Scientist: The target is a DUF3305 domain-containing protein from Pseudomonadota.

Target sequence: MQLASLPIAVIMQRRVVQHRWADEVWSAIAVLTDPGGLPPMQPLPSGGGREAYLVSGLELQLYPDENDGYFENWIAPESKVFVMWRMQEGRAMPLKASVSYAEGTRMFDSGEAADGVAMPPDIHNWLAGYLREHYQPRDPGERHGRRARRQER

Starting minibinder: MSEDELIREWFRRNPDGFTVHLIYLLFRSMGGRVTFREYLEDPEIREEIMEMVLEFLEEEGGFDGDDDEALREAFRRLA

Predicted starting complex, target first:
Amino acid sequence: MQLASLPIAVIMQRRVVQHRWADEVWSAIAVLTDPGGLPPMQPLPSGGGREAYLVSGLELQLYPDENDGYFENWIAPESKVFVMWRMQEGRAMPLKASVSYAEGTRMFDSGEAADGVAMPPDIHNWLAGYLREHYQPRDPGERHGRRARRQER
Amino acid sequence: MSEDELIREWFRRNPDGFTVHLIYLLFRSMGGRVTFREYLEDPEIREEIMEMVLEFLEEEGGFDGDDDEALREAFRRLA
Repeated sequence: MQLASLPIAVIMQRRVVQHRWADEVWSAIAVLTDPGGLPPMQPLPSGGGREAYLVSGLELQLYPDENDGYFENWIAPESKVFVMWRMQEGRAMPLKASVSYAEGTRMFDSGEAADGVAMPPDIHNWLAGYLREHYQPRDPGERHGRRARRQER
Repeated sequence: MSEDELIREWFRRNPDGFTVHLIYLLFRSMGGRVTFREYLEDPEIREEIMEMVLEFLEEEGGFDGDDDEALREAFRRLA
């Protein structure tokens, strides 16, 4: 069922804000490939009013029924990695990530905390290799997605 | 031994160098092709890589001059 996976780490950030109704904002700001050996959580040096920390232990996992979502994201002007996170023990912790546009949309529509971060070039290239092997985009002018006539059978 | 295995082994032996290690990992993620050995052994290469990664973090993470200086200071302590 799963056709590919890639270990990743996520950089999370906390910003102190001067706002009447909020003291802080949490977000995912970057994703990188994890070669192994990264600690589960590691603070980064940062300026005043900010904290940044790396969280490892996640994977991008590719499933063929999401291929249209991977392709739509891959060809987008700004390809993203979508990171869902929740507050755990006083910190925002990433729970899962996806390179599917459809899955990213579901994260946002579900009301979960999620961010779209820039897709690093190495992940973009990795996704290109997957799509080259497992996906055949439709001719220009057709609706995106699968070849519906063949799949209806 | 693969480059990633060498990186992992080096990091295990040098936990105090985590910031320098992470900057290199971000550089690799951005498509960089300098080897980890070249990065460790050449201060001019390290400075060029630091500038590239800081620019990325400014654009994508909203890092400002105070964040940049904190990262540069941690980097200098290992040079």

Colleague: Every structure and binding effect we discuss is computed rather than measured.

Scientist: Round one pairs S29N with R33G. Binder Ser29 rests on target Leu32 and hydrogen-bonds to target Asp122, while binder Arg33 has no steady partner. Where does the variant land relative to its parent?

Colleague: Below it, with no reliable binding pose predicted. Asparagine may fit serine's niche poorly, or glycine may loosen the binder's loop.

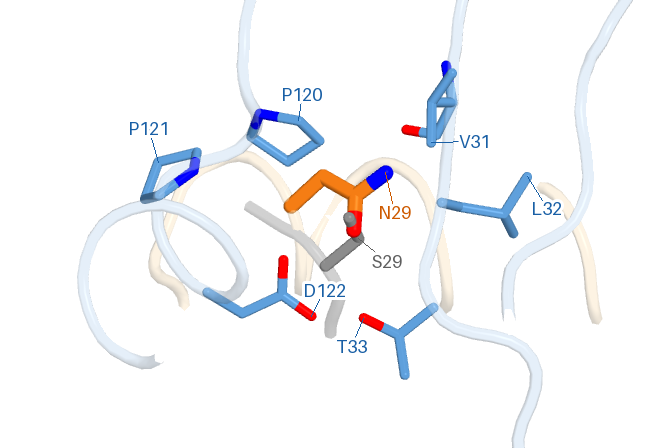
S29N overlaid on the parent's pose near target Leu32 and Asp122, with the old side chain gray, the new one orange and target residues blue. Each close-up shows one of several predicted models, with close polar atoms joined by dashes; a bond that most other predictions lack is treated as absent in the text.

Scientist: Binder Asp66, in helix 5, grazes target Gly47. If D66Y were made, would binding suffer?

Colleague: Yes, predicted binding suffers, and no clear pose emerges. An aromatic ring may be awkward beside this target loop.

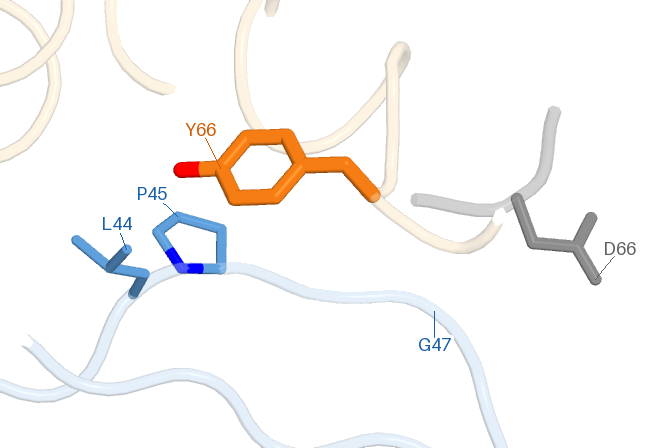
D66Y overlaid on the parent's pose near target Pro45 and Gly47.

Scientist: Binder Met30, in helix 2, just reaches target Pro121. Would you expect M30F to destabilise the complex?

Colleague: No, it is likely stabilised greatly, and this becomes the parent. Binder Phe30 lies against target Pro120 and Pro121, and neighbouring binder Ser29 gains a hydrogen bond to target Thr33's backbone. Aromatic faces pack well against proline rings, which probably explains the gain.

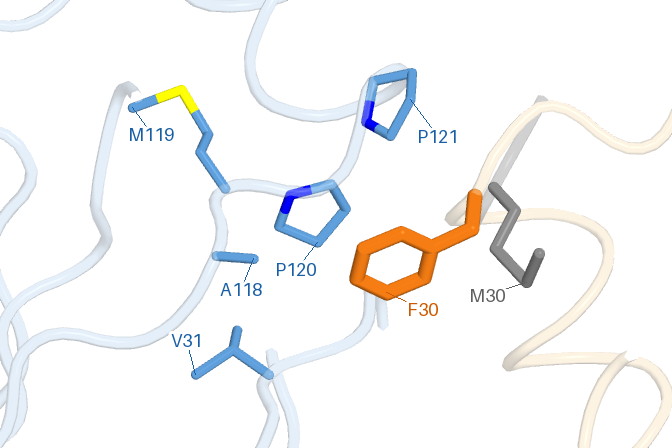
M30F beside target Pro120 and Pro121.

Scientist: Binder His21, also in helix 2, sits against target Leu38. Where does H21W land?

Colleague: Far below the parent in the predictions. Tryptophan still meets that leucine, but binder Leu25 loses it, and binder Ser29 leaves target Leu32. The larger ring may disturb the surrounding packing.

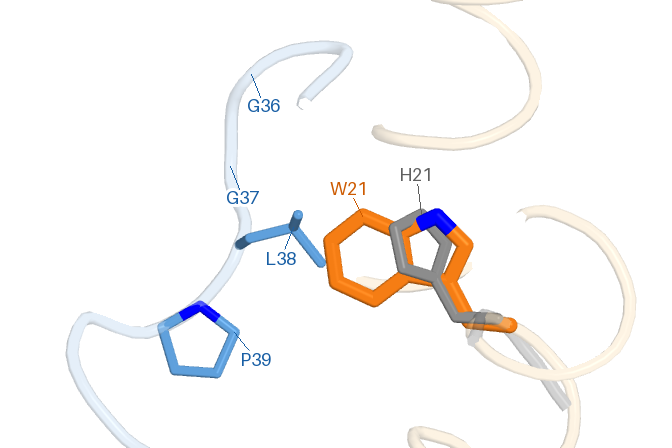
H21W near target Leu38 and Pro39.

Scientist: Suppose H21V replaces that histidine, and D66E replaces binder Asp66, which now rests on target Gly47. Would binding suffer?

Colleague: No, it is predicted to improve, so both mutations join M30F in the parent. The valine only brushes target Leu38, and the glutamate skims target Gly47 and Gly48. However, binder Ile7, Phe11 and Leu22 gain contact with target Pro35, Leu38 and Leu54, respectively. A smaller residue may let its neighbours settle closer, though neither mutation can be credited alone.

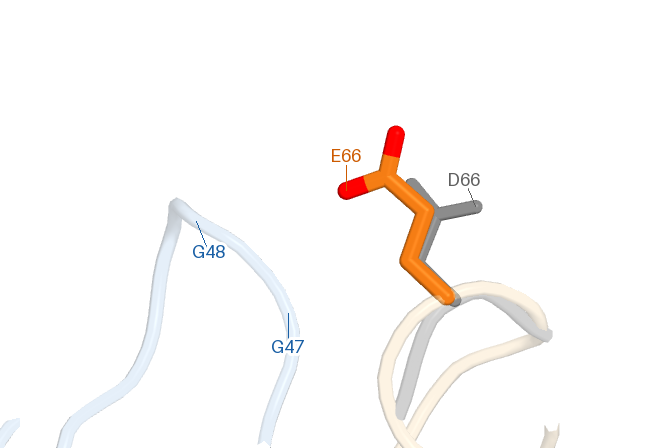
D66E beside target Gly47 and Gly48.

Scientist: Binder Asp64, in a loop, lightly touches target Arg50. Would you expect D64E to destabilise the complex?

Colleague: No, stability likely stays the same, and the parent is kept. Glutamate preserves both the charge and the glancing contact.

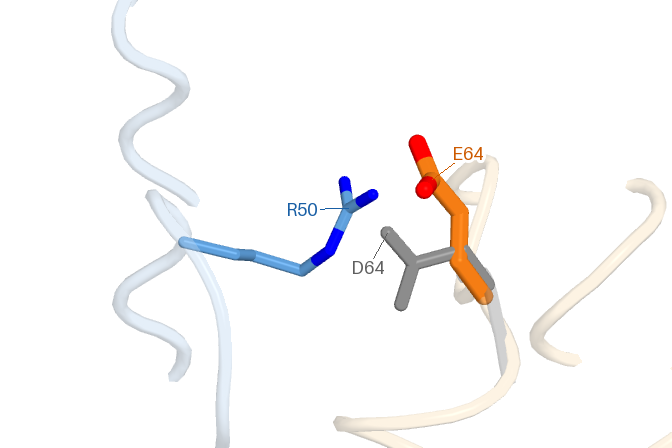
D64E near target Arg50.

Scientist: Where does D64N land, removing that charge near target Arg50?

Colleague: On par in the predictions, so the aspartate stays. Asparagine also grazes the arginine, suggesting that charge matters little here.

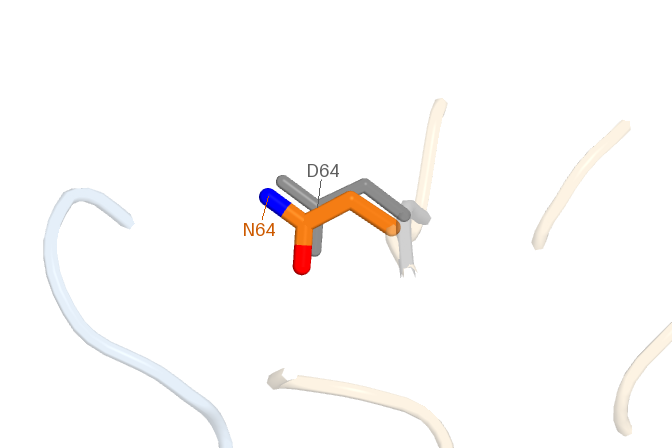
D64N, with no target residue close enough to draw.

Scientist: Binder Gly61, in helix 4, hydrogen-bonds through its backbone to target Gln13 and Arg50. If G61L were combined with D64E, would binding suffer?

Colleague: Yes, modelled binding weakens. The leucine instead meets target Ser46 and Ala52 and forms a backbone hydrogen bond with target Gly47, while the glutamate has no steady partner. Packing on target Ile11, Ala30 and Leu54 disappears. Since D64E alone is neutral, the leucine is the likelier cause.

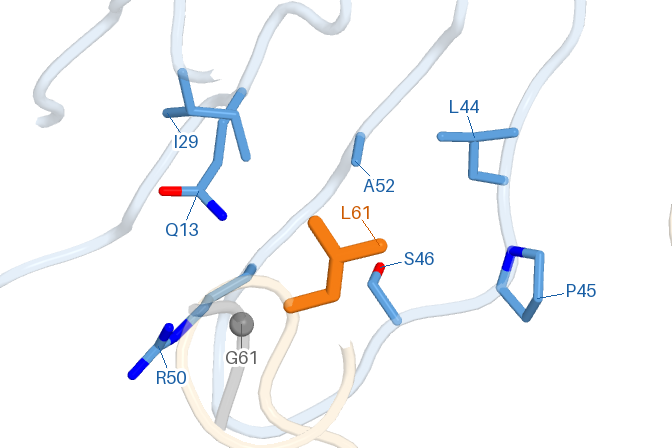
G61L near target Ser46 and Ala52, with the parent overlaid on the new pose.

Scientist: Now G61L replaces that same glycine alongside G65P, where binder Gly65 has no steady target contact. Would you expect destabilisation?

Colleague: Yes, that is likely. The pose shifts, putting the leucine on target Leu44 and Ala52, while the proline finds no lasting partner. Binder helix 2 loses contacts with target Ile11, Leu32 and Leu54, and new backbone hydrogen bonds apparently fail to compensate.

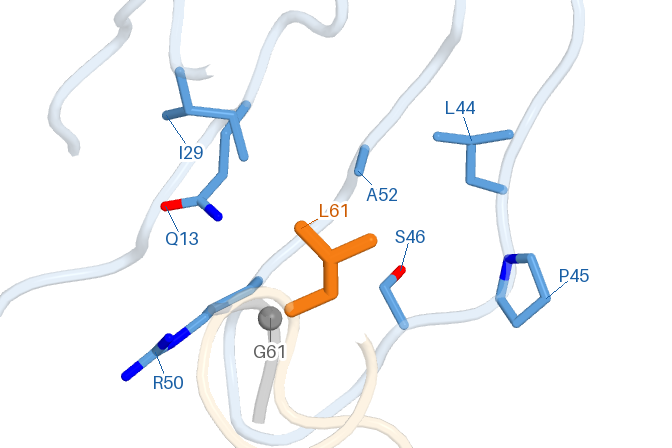
G61L near target Leu44 and Ala52, with the parent overlaid on the new pose.

Scientist: Binder Leu26 nestles against target Ile11 and Leu32, while binder Arg28 skims target Thr33 and Pro35. Where does L26V with R28L land?

Colleague: Far below the parent, with no dependable pose predicted. Valine may be too short for that hydrophobic patch and suits helices less well, but losing the arginine could also contribute.

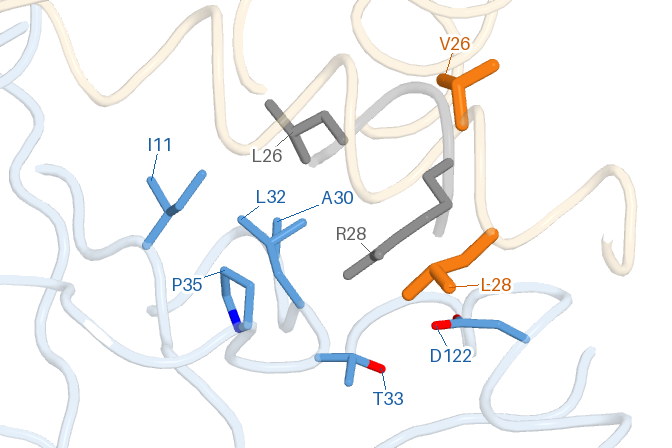
L26V and R28L near target Ile11, Leu32, Thr33 and Pro35.

Scientist: If G65P alone replaced that unengaged glycine in binder helix 5, would binding suffer?

Colleague: Yes, it is predicted to. Proline has no steady partner either, so the contacts don't explain it. The backbone may need glycine's freedom.

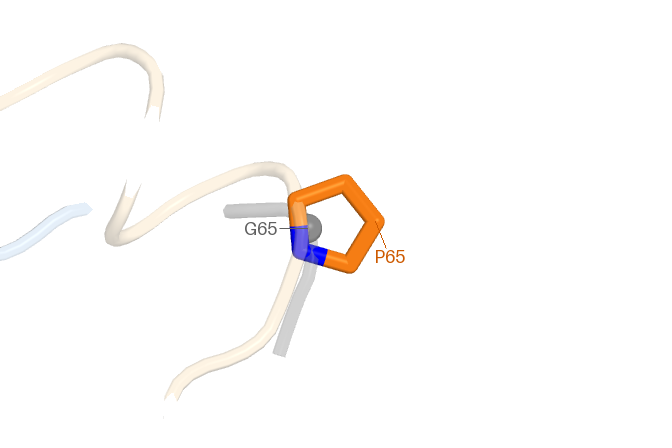
G65P, with no target residue close enough to draw.

Scientist: Binder Leu71, further along that helix, leans on target Pro45. Would you expect L71Y to destabilise the complex?

Colleague: Yes, the complex is likely destabilised. Tyrosine keeps the same contact, leaving the cause unclear. An aromatic ring beside a proline is evidently no guarantee of a gain.

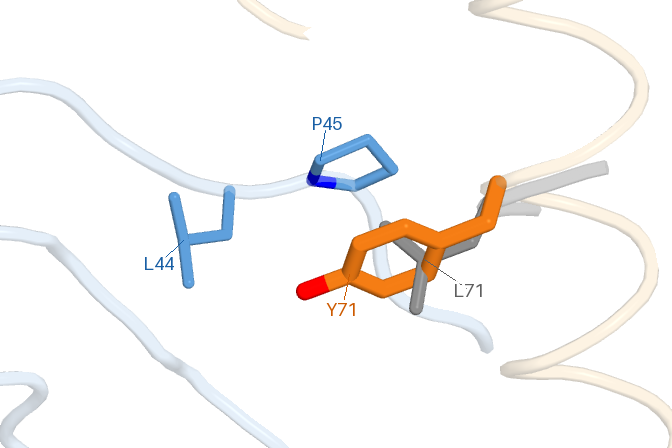
L71Y beside target Leu44 and Pro45.

Scientist: Binder Ala70 fits against target Pro45 and Ser46. Where does A70F land?

Colleague: Far below the parent in predicted binding. Phenylalanine keeps only the proline contact. Despite some gains elsewhere, binder Leu22 leaves target Leu54, binder Phe56 leaves target Ala30, and binder Gly61 loses its bond to target Gln13. The ring probably wedges apart a close fit.

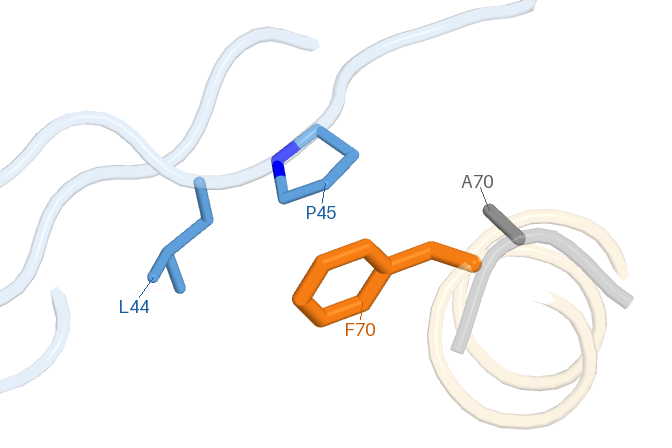
A70F near target Leu44 and Pro45, with the parent overlaid on the new pose.

Scientist: Back to binder Gly61 and its backbone bonds to target Gln13 and Arg50. Would binding suffer with G61E?

Colleague: Yes, computed binding declines. Glutamate rests on target Ile29, those bonds vanish, and the binder's helix 2 leucines lose contacts. As with G61L, a side chain seems to keep the backbone from its partners.

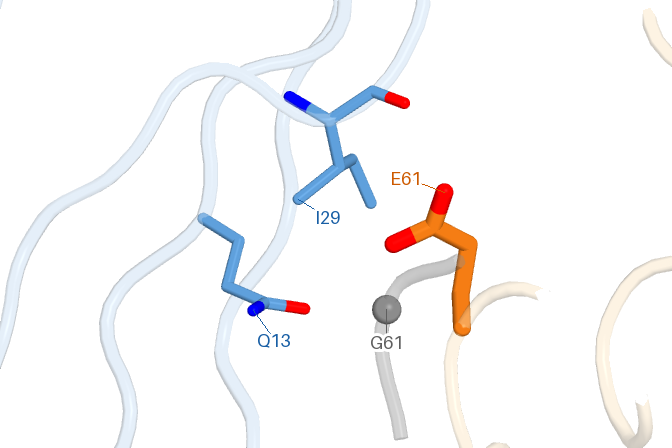
G61E near target Gln13 and Ile29.

Scientist: In the adjoining loop, binder Gly62 makes a backbone hydrogen bond to target Arg50. Would you expect G62N to destabilise the complex?

Colleague: Yes, that is the prediction. Asparagine keeps that bond, adds one to target Gln13 and touches target Ile29. But binder Leu22, Leu26 and Phe56 lose hydrophobic contacts, which may outweigh the local gains.

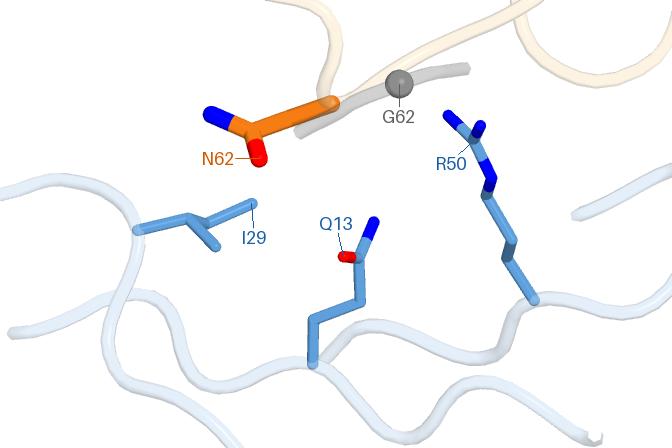
G62N among target Gln13, Ile29 and Arg50.

Scientist: Binder Leu22 spans target Leu44 and Leu54. Where does L22M land?

Colleague: On par in the predictions, so the parent stays. Methionine retains only target Leu44, but a similarly sized hydrophobic chain seems sufficient.

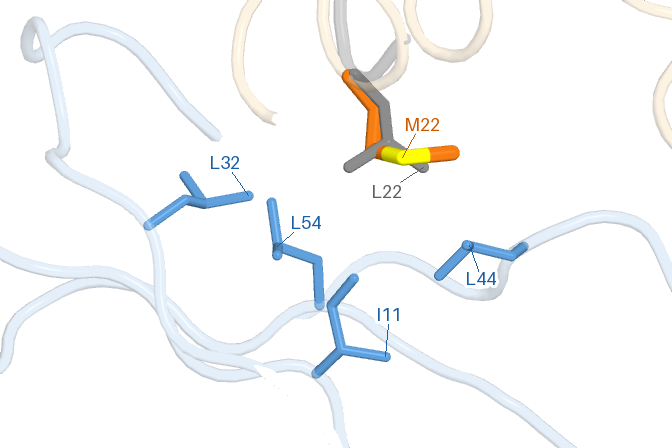
L22M near target Leu44 and Leu54.

Scientist: Binder Asp64 still only grazes target Arg50. If D64F were made, would binding suffer?

Colleague: Yes, predicted binding falls sharply. The ring moves onto target Leu44 and Pro45, while binder Leu22, Leu25 and Leu26 lose contacts. Unlike the polar replacements, it may seek hydrophobic surface at the expense of helix 2.

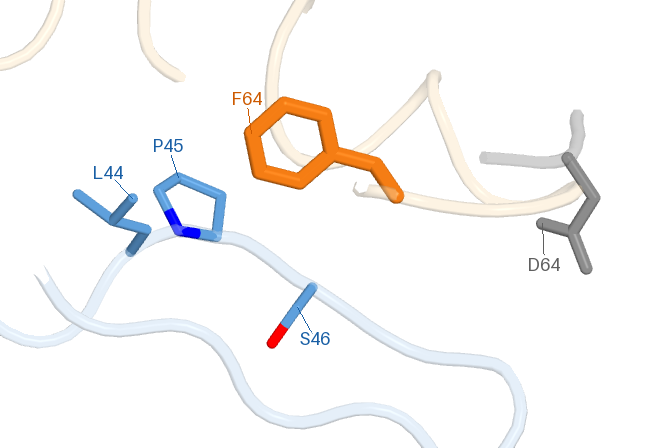
D64F near target Leu44 and Pro45, with the parent overlaid on the new pose.

Scientist: Binder Phe18 covers target Gln42, Leu44 and Leu54, and binder Leu25 meets target Leu32 and Pro35. Would you expect F18L with L25V to destabilise the complex?

Colleague: Yes, likely severely. Binder Leu18 reaches only target Gln42. The valine keeps both partners, but binder Leu26 loses target Ile11. The smaller side chains probably underfill the interface, though their effects can't be separated.

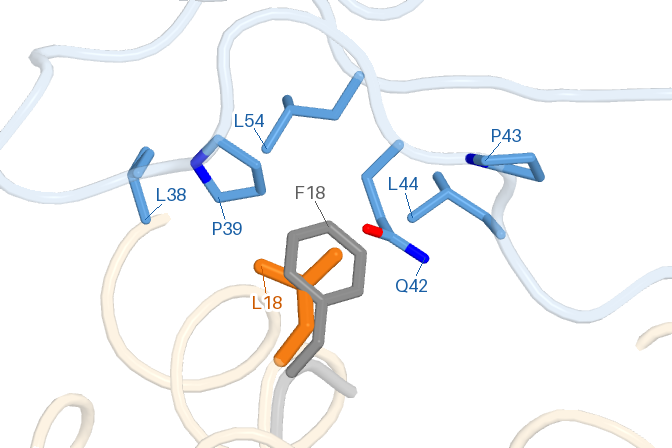
F18L near target Gln42, Leu44 and Leu54.

Scientist: This round changes that same Leu25 and binder Phe30, which lies on target Pro120 and Pro121. Where does L25I with F30Q land?

Colleague: Far below the parent, with no trustworthy pose predicted. Losing the aromatic face is a plausible cause, given M30F, but isoleucine's branching may matter too.

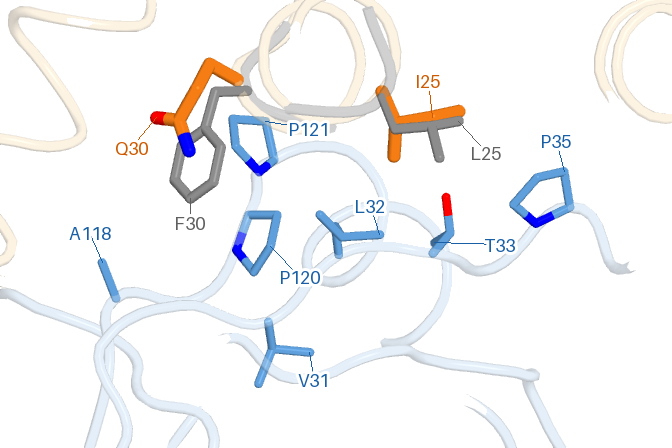
L25I and F30Q overlaid on the parent's pose near target Leu32, Pro35, Pro120 and Pro121.

Scientist: Which design ranks best overall?

Colleague: The one carrying H21V, M30F and D66E, predicted to bind far better than the start, with a confidently modelled interface.

Its sequence: MSEDELIREWFRRNPDGFTVVLIYLLFRSFGGRVTFREYLEDPEIREEIMEMVLEFLEEEGGFDGEDDEALREAFRRLA

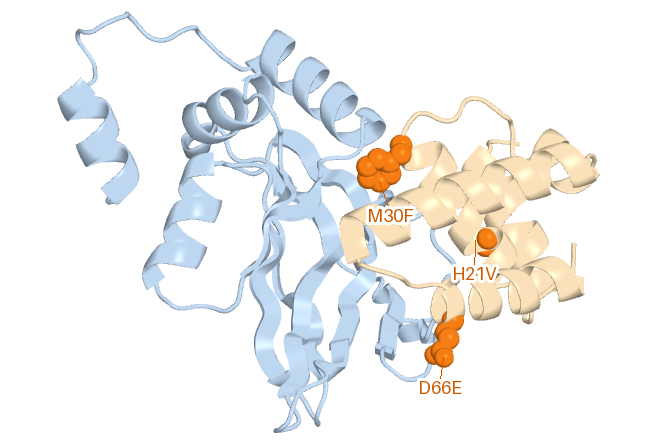
The whole final complex, with the target pale blue, the binder pale orange and side chains that differ from the start as orange spheres.

Scientist: So what does this target want from a binder?

Colleague: The predictions favor a well-filled hydrophobic face on helix 2, with binder Phe18, Leu22, Leu25 and Leu26 covering target Ile11, Leu32, Pro35, Leu44 and Leu54. Methionine also serves at position 22. The clearest gain is an aromatic ring at binder position 30, against target Pro120 and Pro121, next to the small binder Ser29 that hydrogen-bonds to target Asp122. Binder Val21 and Glu66 are favored as a pair.

Elsewhere, they favor a close approach. Binder Gly61 and Gly62 offer their backbones to target Arg50, which also forms a salt bridge with binder Asp67, while binder Ala70 and Leu71 sit against target Pro45. Binder position 64 does best staying polar. They disfavor replacing the glycines at binder positions 61 and 62, proline at 65, and bulky aromatics at 21, 64, 66, 70 and 71. Above all, a new local contact is not expected to pay if it unseats the hydrophobic face.